Engineer: The target is a YpiF family protein from Bacillaceae: MKWTFKETGMYEESKEYVDSLIIPMNPITFGAQMKQFSSMHEFMTILTMEVEKQLKGRLLLMPALTYWSEGQEKAGLIDIWKVKLAEAEFKHIFWITSDSEWKRYEDKLPGTLLWIPAIGLEYLEEGQARQMMNDQVRQIIDMLTQSWNK

The starting design is a 94-residue minibinder: QESFSRRLVRSFLEGMAEAAGRKLNSPRARRKLAEIRREFDESDSDDDDDLQALAYKEAYVVLKASGNDEAVRENAARYDDAFDEDSIEELLED

Co-folded model of the target and the binder:
């Protein structure tokens, strides 16, 4: 289930089956690193949409949690999300990011932190970039399905 | 058993080496990729910063061998915090 008007209309009748949440976490900034962070955001969007597509029916893909790379107080974001997640009762929560700073907060996050390497695929041939994307999607799907079997 | 972060980086290293193998006719580049793979295998580290640095080194070697100097500079600028200066300079060596 994606965060769209059309799909979220089915949430209340599907929430016993839609028991898993994917929350992408993307930094933003202005200036010299804008190109880097926009590339990370594009990669994360493609990756998480393909994961949702292949595992359709059990997970809700959230819009990316977007924050300033400098000065964002991450502990406060976690506290707000914990309150809201307690209302929704998801059995499995996955936080997906390339920002390694989130590792410091892993013990505070409800659910599982999945770190993925930041990959500049735009410089590769299209077929090679697609194959590498597919390989990353397969690893994430394997992790999600293993978590569900616990 | 290998952690999720290590499995992802292993998959990335293998994919980059495969992507490079058809166009990479450089003994220097092959030697550098082998050094990165050895560092990955020997470290056994789960540290995301260590793993990200290996992914960046791999990308640098492949981009450098392709002759795309703009992509090499952009890759370096993206991930400053993941590299030490000596590692960056070594990868940019001709």
């Amino acid at each position: 289930m994606k965060w769209t008007f059309k799909e979220t209309g089915m949430y209340e009748e599907s929430k016993e089956y839609v028991d898993s949440l994917i929350i992408p976490m993307n930094p933003i900034t202005f200036g010299a690193q804008m190109k880097q962070f926009s590339s990370m955001h594009e990669f994360m969007t493609i990756l998480t949409m393909e994961v949702e597509k292949q595992l359709k029916g059990r997970l809700l893909l959230m819009p990316a949690l977007t924050y300033w790379s400098e000065g964002q107080e991450k502990a406060g974001l976690i506290d707000i999300w914990k309150v809201k997640l307690a209302e929704a009762e998801f059995k499995h929560i996955f936080w997906i990011t390339s920002d390694s700073e989130w590792k410091r907060y892993e013990d505070k996050l409800p659910g599982t932190l999945l770190w993925i390497p930041a990959i500049g695929l735009e410089y590769l041939e299209e077929g090679q970039a697609r194959q590498m994307m597919n390989d990353q999607v397969r690893q994430i799907i394997d992790m999600l399905t293993q978590s569900w079997n616990k | 058993q290998e952690s999720f972060s290590r499995r992802l980086v292993r998959s990335f290293l293998e994919g980059m080496a495969e992507a490079a193998g058809r166009k990479l006719n450089s003994p220097r580049a092959r030697r550098k990729l082998a050094e990165i793979r050895r560092e990955f295998d020997e470290s056994d580290s789960d540290d995301d910063d260590d793993l990200q640095a290996l992914a960046y080194k791999e990308a640098y070697v492949v981009l450098k061998a392709s002759g795309n100097d703009e992509a090499v500079r952009e890759n370096a600028a993206r991930y400053d915090d993941a590299f030490d200066e000596d590692s960056i300079e070594e990868l940019l060596e001709d």

Where do they meet?

Analyst: Binder helix 1 lies along the target's Leu114 to Ile116 strand, the loop after it and the helical stretch from Gln128 to Met143. Helix 3 meets target Trp115 and Tyr123, and helix 4 reaches Tyr123, Lys35 and Gln36. All structures and outcomes here are computed predictions, untested by experiment. Each mutant is built on and compared with the baseline, the best design so far.

Engineer: Take L51R/L63F/A71Q. Binder Leu51 rests on target Trp115, and Leu63 and Ala71 on Tyr123. What happens?

Analyst: It ranks worse, and the starting design remains the baseline. The mutant can't be placed reliably, so contacts offer no explanation. Larger side chains may crowd those rings, but no single swap can be blamed.

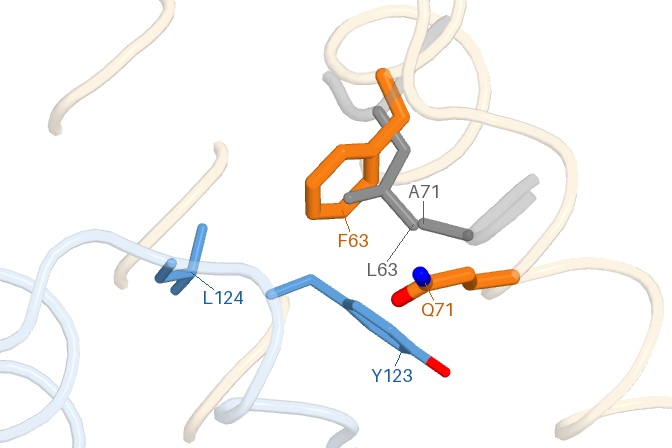
A71Q and L63F laid onto the earlier design's pose near target Tyr123 and Leu124, with old side chains gray, new ones orange and target residues blue. Throughout, dashed lines are the polar contacts of just the one model drawn; some don't hold up in repeat predictions, and the text doesn't count them.

Engineer: What about R7F/L8Y/E74Y? Arg7 grazes the target around Met143, Leu8 touches target Ile116, Pro117, Gln136 and Gln139, and Glu74 pairs with target Lys35 and Tyr123.

Analyst: Computed binding goes down, so the swaps are dropped. The binding geometry is too uncertain to read, though tyrosine could be too bulky for position 8.

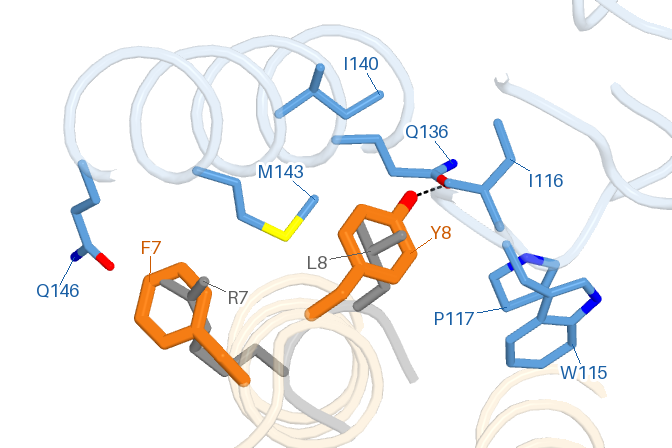
L8Y and R7F near target Ile116, Pro117, Gln136 and Met143.

Engineer: D48L changes an aspartate lying against target Trp115. How does that fare?

Analyst: Predicted affinity is higher, and this becomes the baseline. Leu48 touches both Trp115 and target Lys103. An indole ring and a lysine's carbon chain probably suit leucine better than a carboxylate, although neighbouring contacts also shift.

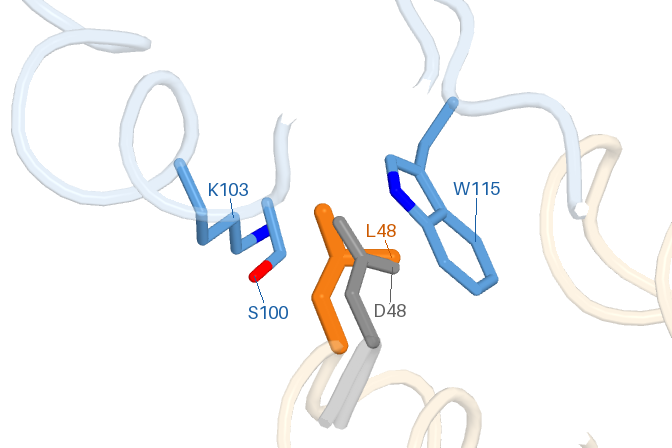
D48L with target Ser100, Lys103 and Trp115.

Engineer: In F12Q/K23R/E74D, Phe12 starts against target Pro117, Ile119 and Met132. Lys23 has no steady partner, and Glu74 bonds to target Lys35, Gln36 and Tyr123.

Analyst: That one ranks lower and is set aside. Arg23 gains a salt bridge to target Glu125, and Asp74 keeps Lys35 and Tyr123, but Gln12 trades Met132 for Gln136. A polar amide on that greasy patch is one plausible cost.

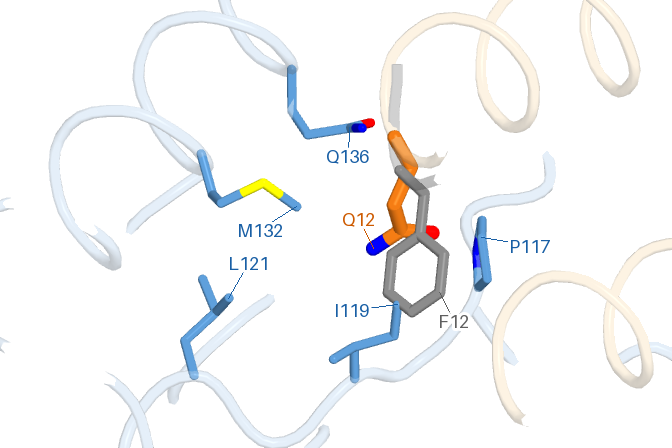
F12Q with target Pro117, Ile119, Met132 and Gln136.

Engineer: And R7L/K23R/Q52S? Arg7 now hydrogen-bonds to target Gln139 and Gln146, Lys23 is still free, and Gln52 bonds to target Ser100 while touching Trp115.

Analyst: It is predicted to bind worse, so the baseline holds. Leu7 meets target Met143, Arg23 only brushes Leu124 and Glu125, and Ser52 keeps just Trp115. The lost hydrogen bonds may contribute, but the swaps aren't separated.

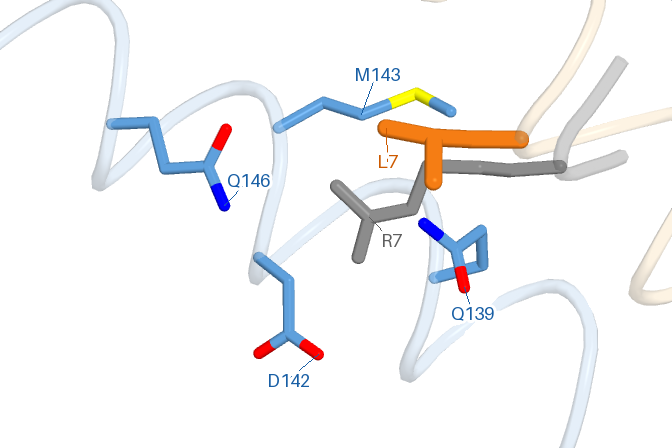
R7L with target Gln139, Asp142, Met143 and Gln146.

Engineer: How about R78M alone? In this baseline Arg78 leans on target Ile119.

Analyst: The ranking is about the same, and Arg78 stays. Met78 lies against target Gln33 and Gln36 instead, which suggests this position can do without its charge.

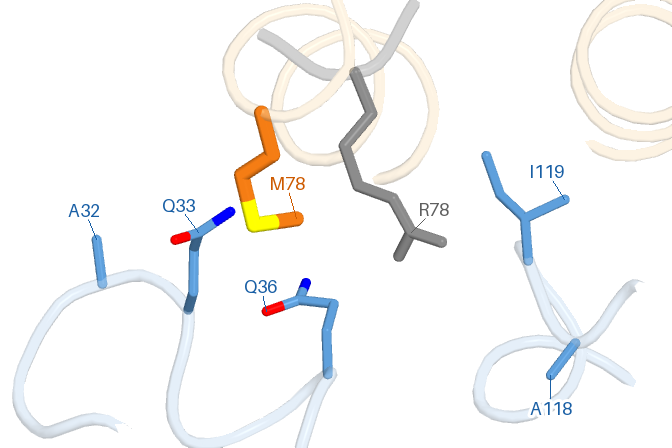
R78M with target Gln33, Gln36 and Ile119.

Engineer: Consider F12Q/Y56Q/R78K. All three old residues touch target Ile119, and Phe12 also meets Pro117 and Met132.

Analyst: Predicted affinity is lower, and nothing is kept. Gln12 loses Met132, Gln56 has no lasting contact, and Lys78 turns to target Gln36 and Glu122. Binder Ala59 also leaves Ile119, so the combination may uncover too much of that hydrophobic residue.

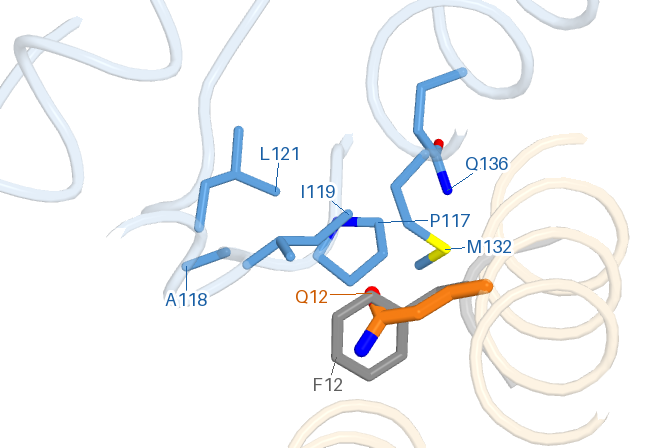
F12Q with target Pro117, Ala118, Ile119 and Met132.

Engineer: What does L8S do? Leu8 touches target Ile116 and makes a backbone hydrogen bond with Gln136.

Analyst: Computed binding goes up, and Ser8 joins the baseline. It keeps that bond and adds another to Gln136. Binder Phe4 takes over Ile116 and Val9 reaches target Pro117, although Arg7 loses its hydrogen bonds. A small polar residue seems to satisfy the glutamine while letting its neighbours settle in.

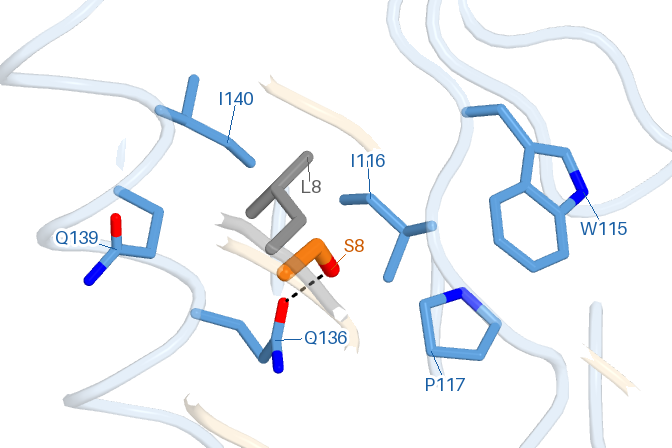
L8S with target Ile116, Pro117, Gln136 and Gln139.

Engineer: Then F4E. Phe4 sits among target Leu114, Ile116, Gln139, Ile140 and Met143.

Analyst: The mutant ranks far worse and is discarded. No dependable bound structure emerges. The likely problem is burying a charge in a mostly hydrophobic pocket, where it gives up water for little in return.

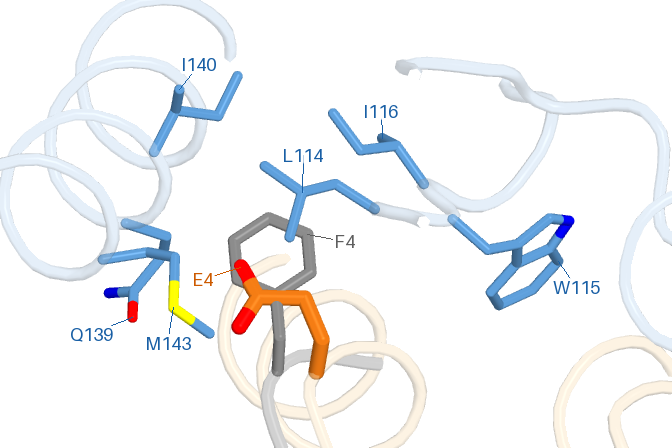
F4E laid onto the earlier design's pose near target Leu114, Ile116, Ile140 and Met143.

Engineer: E74I replaces the glutamate that forms a salt bridge with target Lys35 and a hydrogen bond with Tyr123. What follows?

Analyst: Predicted affinity is essentially unchanged, so Glu74 remains. Ile74 nestles against target Lys35, Gln36 and Tyr123, while binder Glu70 picks up the salt bridge. That handover may offset the loss.

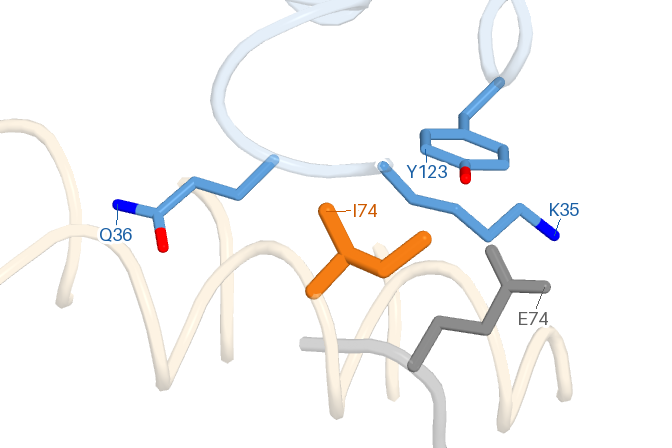
E74I with target Lys35, Gln36 and Tyr123.

Engineer: And F4L, in the pocket where Phe4 meets target Leu114, Ile116, Gln139, Ile140 and Met143?

Analyst: It is predicted to bind far worse, and Phe4 stays. Leu4 keeps those partners except Ile116. Hydrophobicity alone is apparently not enough, and the pocket probably needs the ring's size and flat shape.

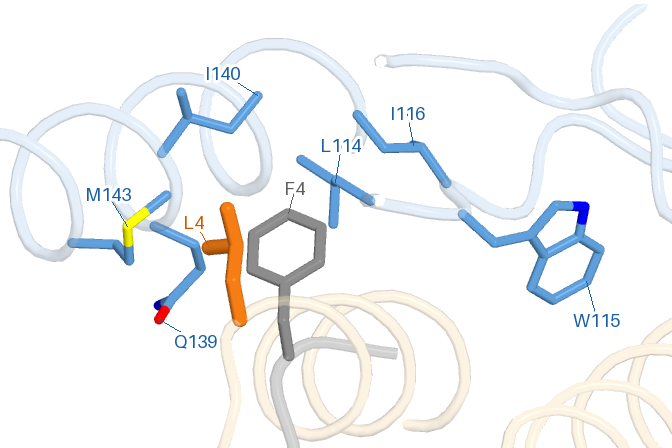
F4L with target Leu114, Ile116, Ile140 and Met143.

Engineer: In S5A/A19M/D44G, Ser5 skims target Trp115, Ala19 touches target Gln128, and Asp44 sits in a loop with no steady target contact.

Analyst: This ranks higher, and all three carry forward. Ala5 rests on Trp115, and Met19 adds target Leu124, which binder Met16 gives up. Gly44 stays off the target. Better nonpolar contact may help, as may alanine's preference for helices, but no swap is isolated.

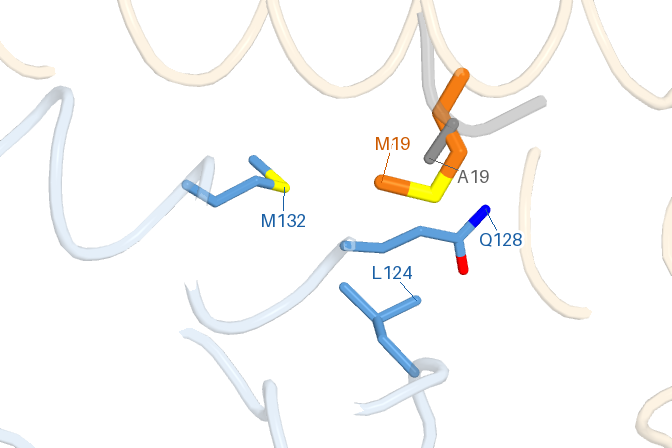
A19M with target Leu124, Gln128 and Met132.

Engineer: What of M16F/M19V/K23Q/L63H? Met16 touches target Met132, and Met19 touches target Leu124 and Gln128. Lys23 now pairs with target Glu125, and Leu63 hardly reaches target Tyr123.

Analyst: Predicted affinity is higher, making this the baseline. Phe16 spans target Ile119, Leu124 and Met132, Val19 and Gln23 meet Gln128, and His63 lies against Tyr123 and Leu124. Broader coverage by the two rings plausibly outweighs the lost salt bridge, though the credit belongs to the set.

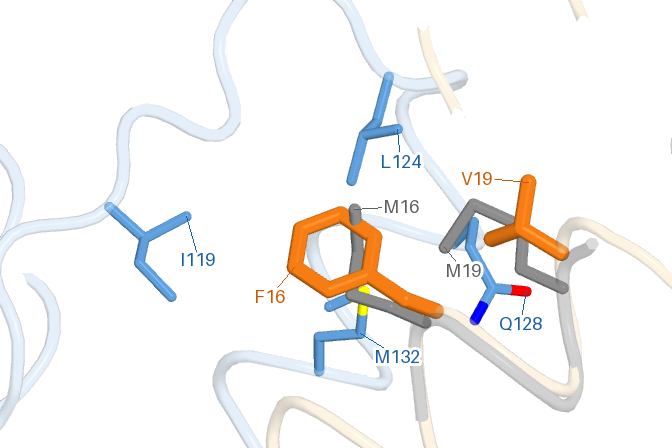
M16F and M19V with target Ile119, Leu124, Gln128 and Met132.

Engineer: Take F4I/F12M/F16L. Phe4 fills its pocket and now touches target Trp115 too. Phe12 meets target Phe43, Pro117, Ile119, Met132 and Gln136, and Phe16 covers Ile119, Leu124 and Met132.

Analyst: Computed binding goes down sharply, and the baseline stands. Ile4 loses Trp115 and Ile140, Met12 keeps only Pro117 and Ile119, and Leu16 only Met132. All three cover less of the target. Given F4L, position 4 could account for much of the drop.

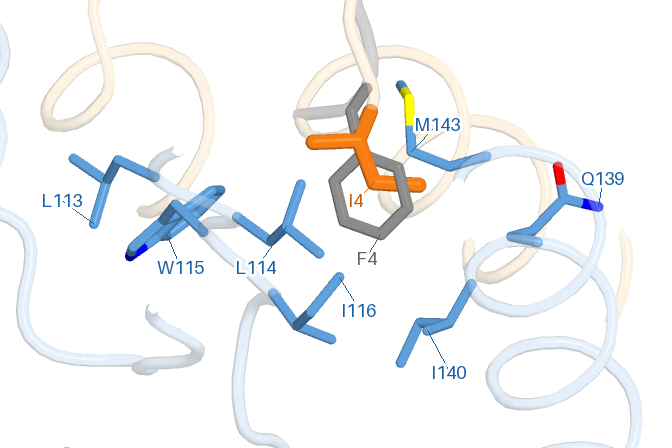
F4I with target Leu114, Trp115, Ile116, Ile140 and Met143.

Engineer: And F12V/G15F/N75T? Phe12 has those same partners, Gly15 is only just in reach of target Met132, and Asn75 makes no steady target contact.

Analyst: It ranks better, and the swaps are kept. Val12 retains target Ile119 and Met132, while Phe15 spreads over Leu124, Gln128, Gln131 and Met132. Thr75 remains off the target. The new ring, about a helical turn away, may compensate for the smaller residue at 12, so this doesn't show that valine helps by itself.

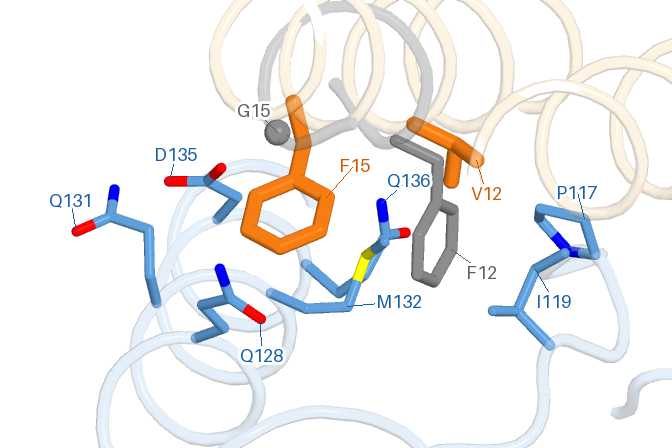
F12V and G15F with target Ile119, Gln128, Gln131 and Met132.

Engineer: Which design comes out best overall?

Analyst: That last mutant, which ranks far better than the start and has a confidently predicted interface. It carries S5A/L8S/F12V/G15F/M16F/A19V/K23Q/D44G/D48L/L63H/N75T.

Its sequence is: QESFARRSVRSVLEFFAEVAGRQLNSPRARRKLAEIRREFDESGSDDLDDLQALAYKEAYVVHKASGNDEAVRETAARYDDAFDEDSIEELLED

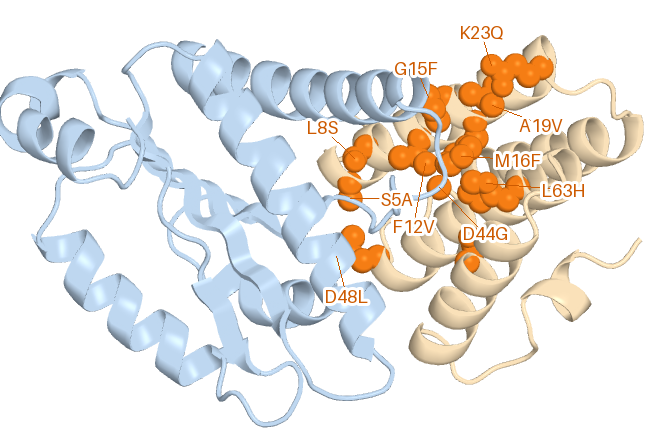
The whole final complex, with the target pale blue, the binder pale orange and side chains that differ from the start as orange spheres.

Engineer: So what does this target want from a binder?

Analyst: The predictions favor phenylalanine at binder position 4, in the pocket of target Leu114, Ile116, Ile140 and Met143. They also favor a small hydrogen-bonding residue at 8 facing target Gln136, and leucine at 48 against target Trp115 and Lys103.

With less certainty, since these swaps come in groups, they favor nonpolar cover for target Ile119, Leu124 and Met132, here from binder Val12, Phe15 and Phe16. The best design also sets Ala5, Val9, Leu51 and Gln52 around target Trp115, and His63 and Ala71 against target Tyr123. Binder positions 74 and 78 each tolerate a hydrophobic replacement without predicted gain.

Above all, the predictions argue against a charged or smaller aliphatic residue at 4. Glutamine at 12, tyrosine at 8 and arginine at 51 also look worth avoiding, though each appears only alongside other swaps.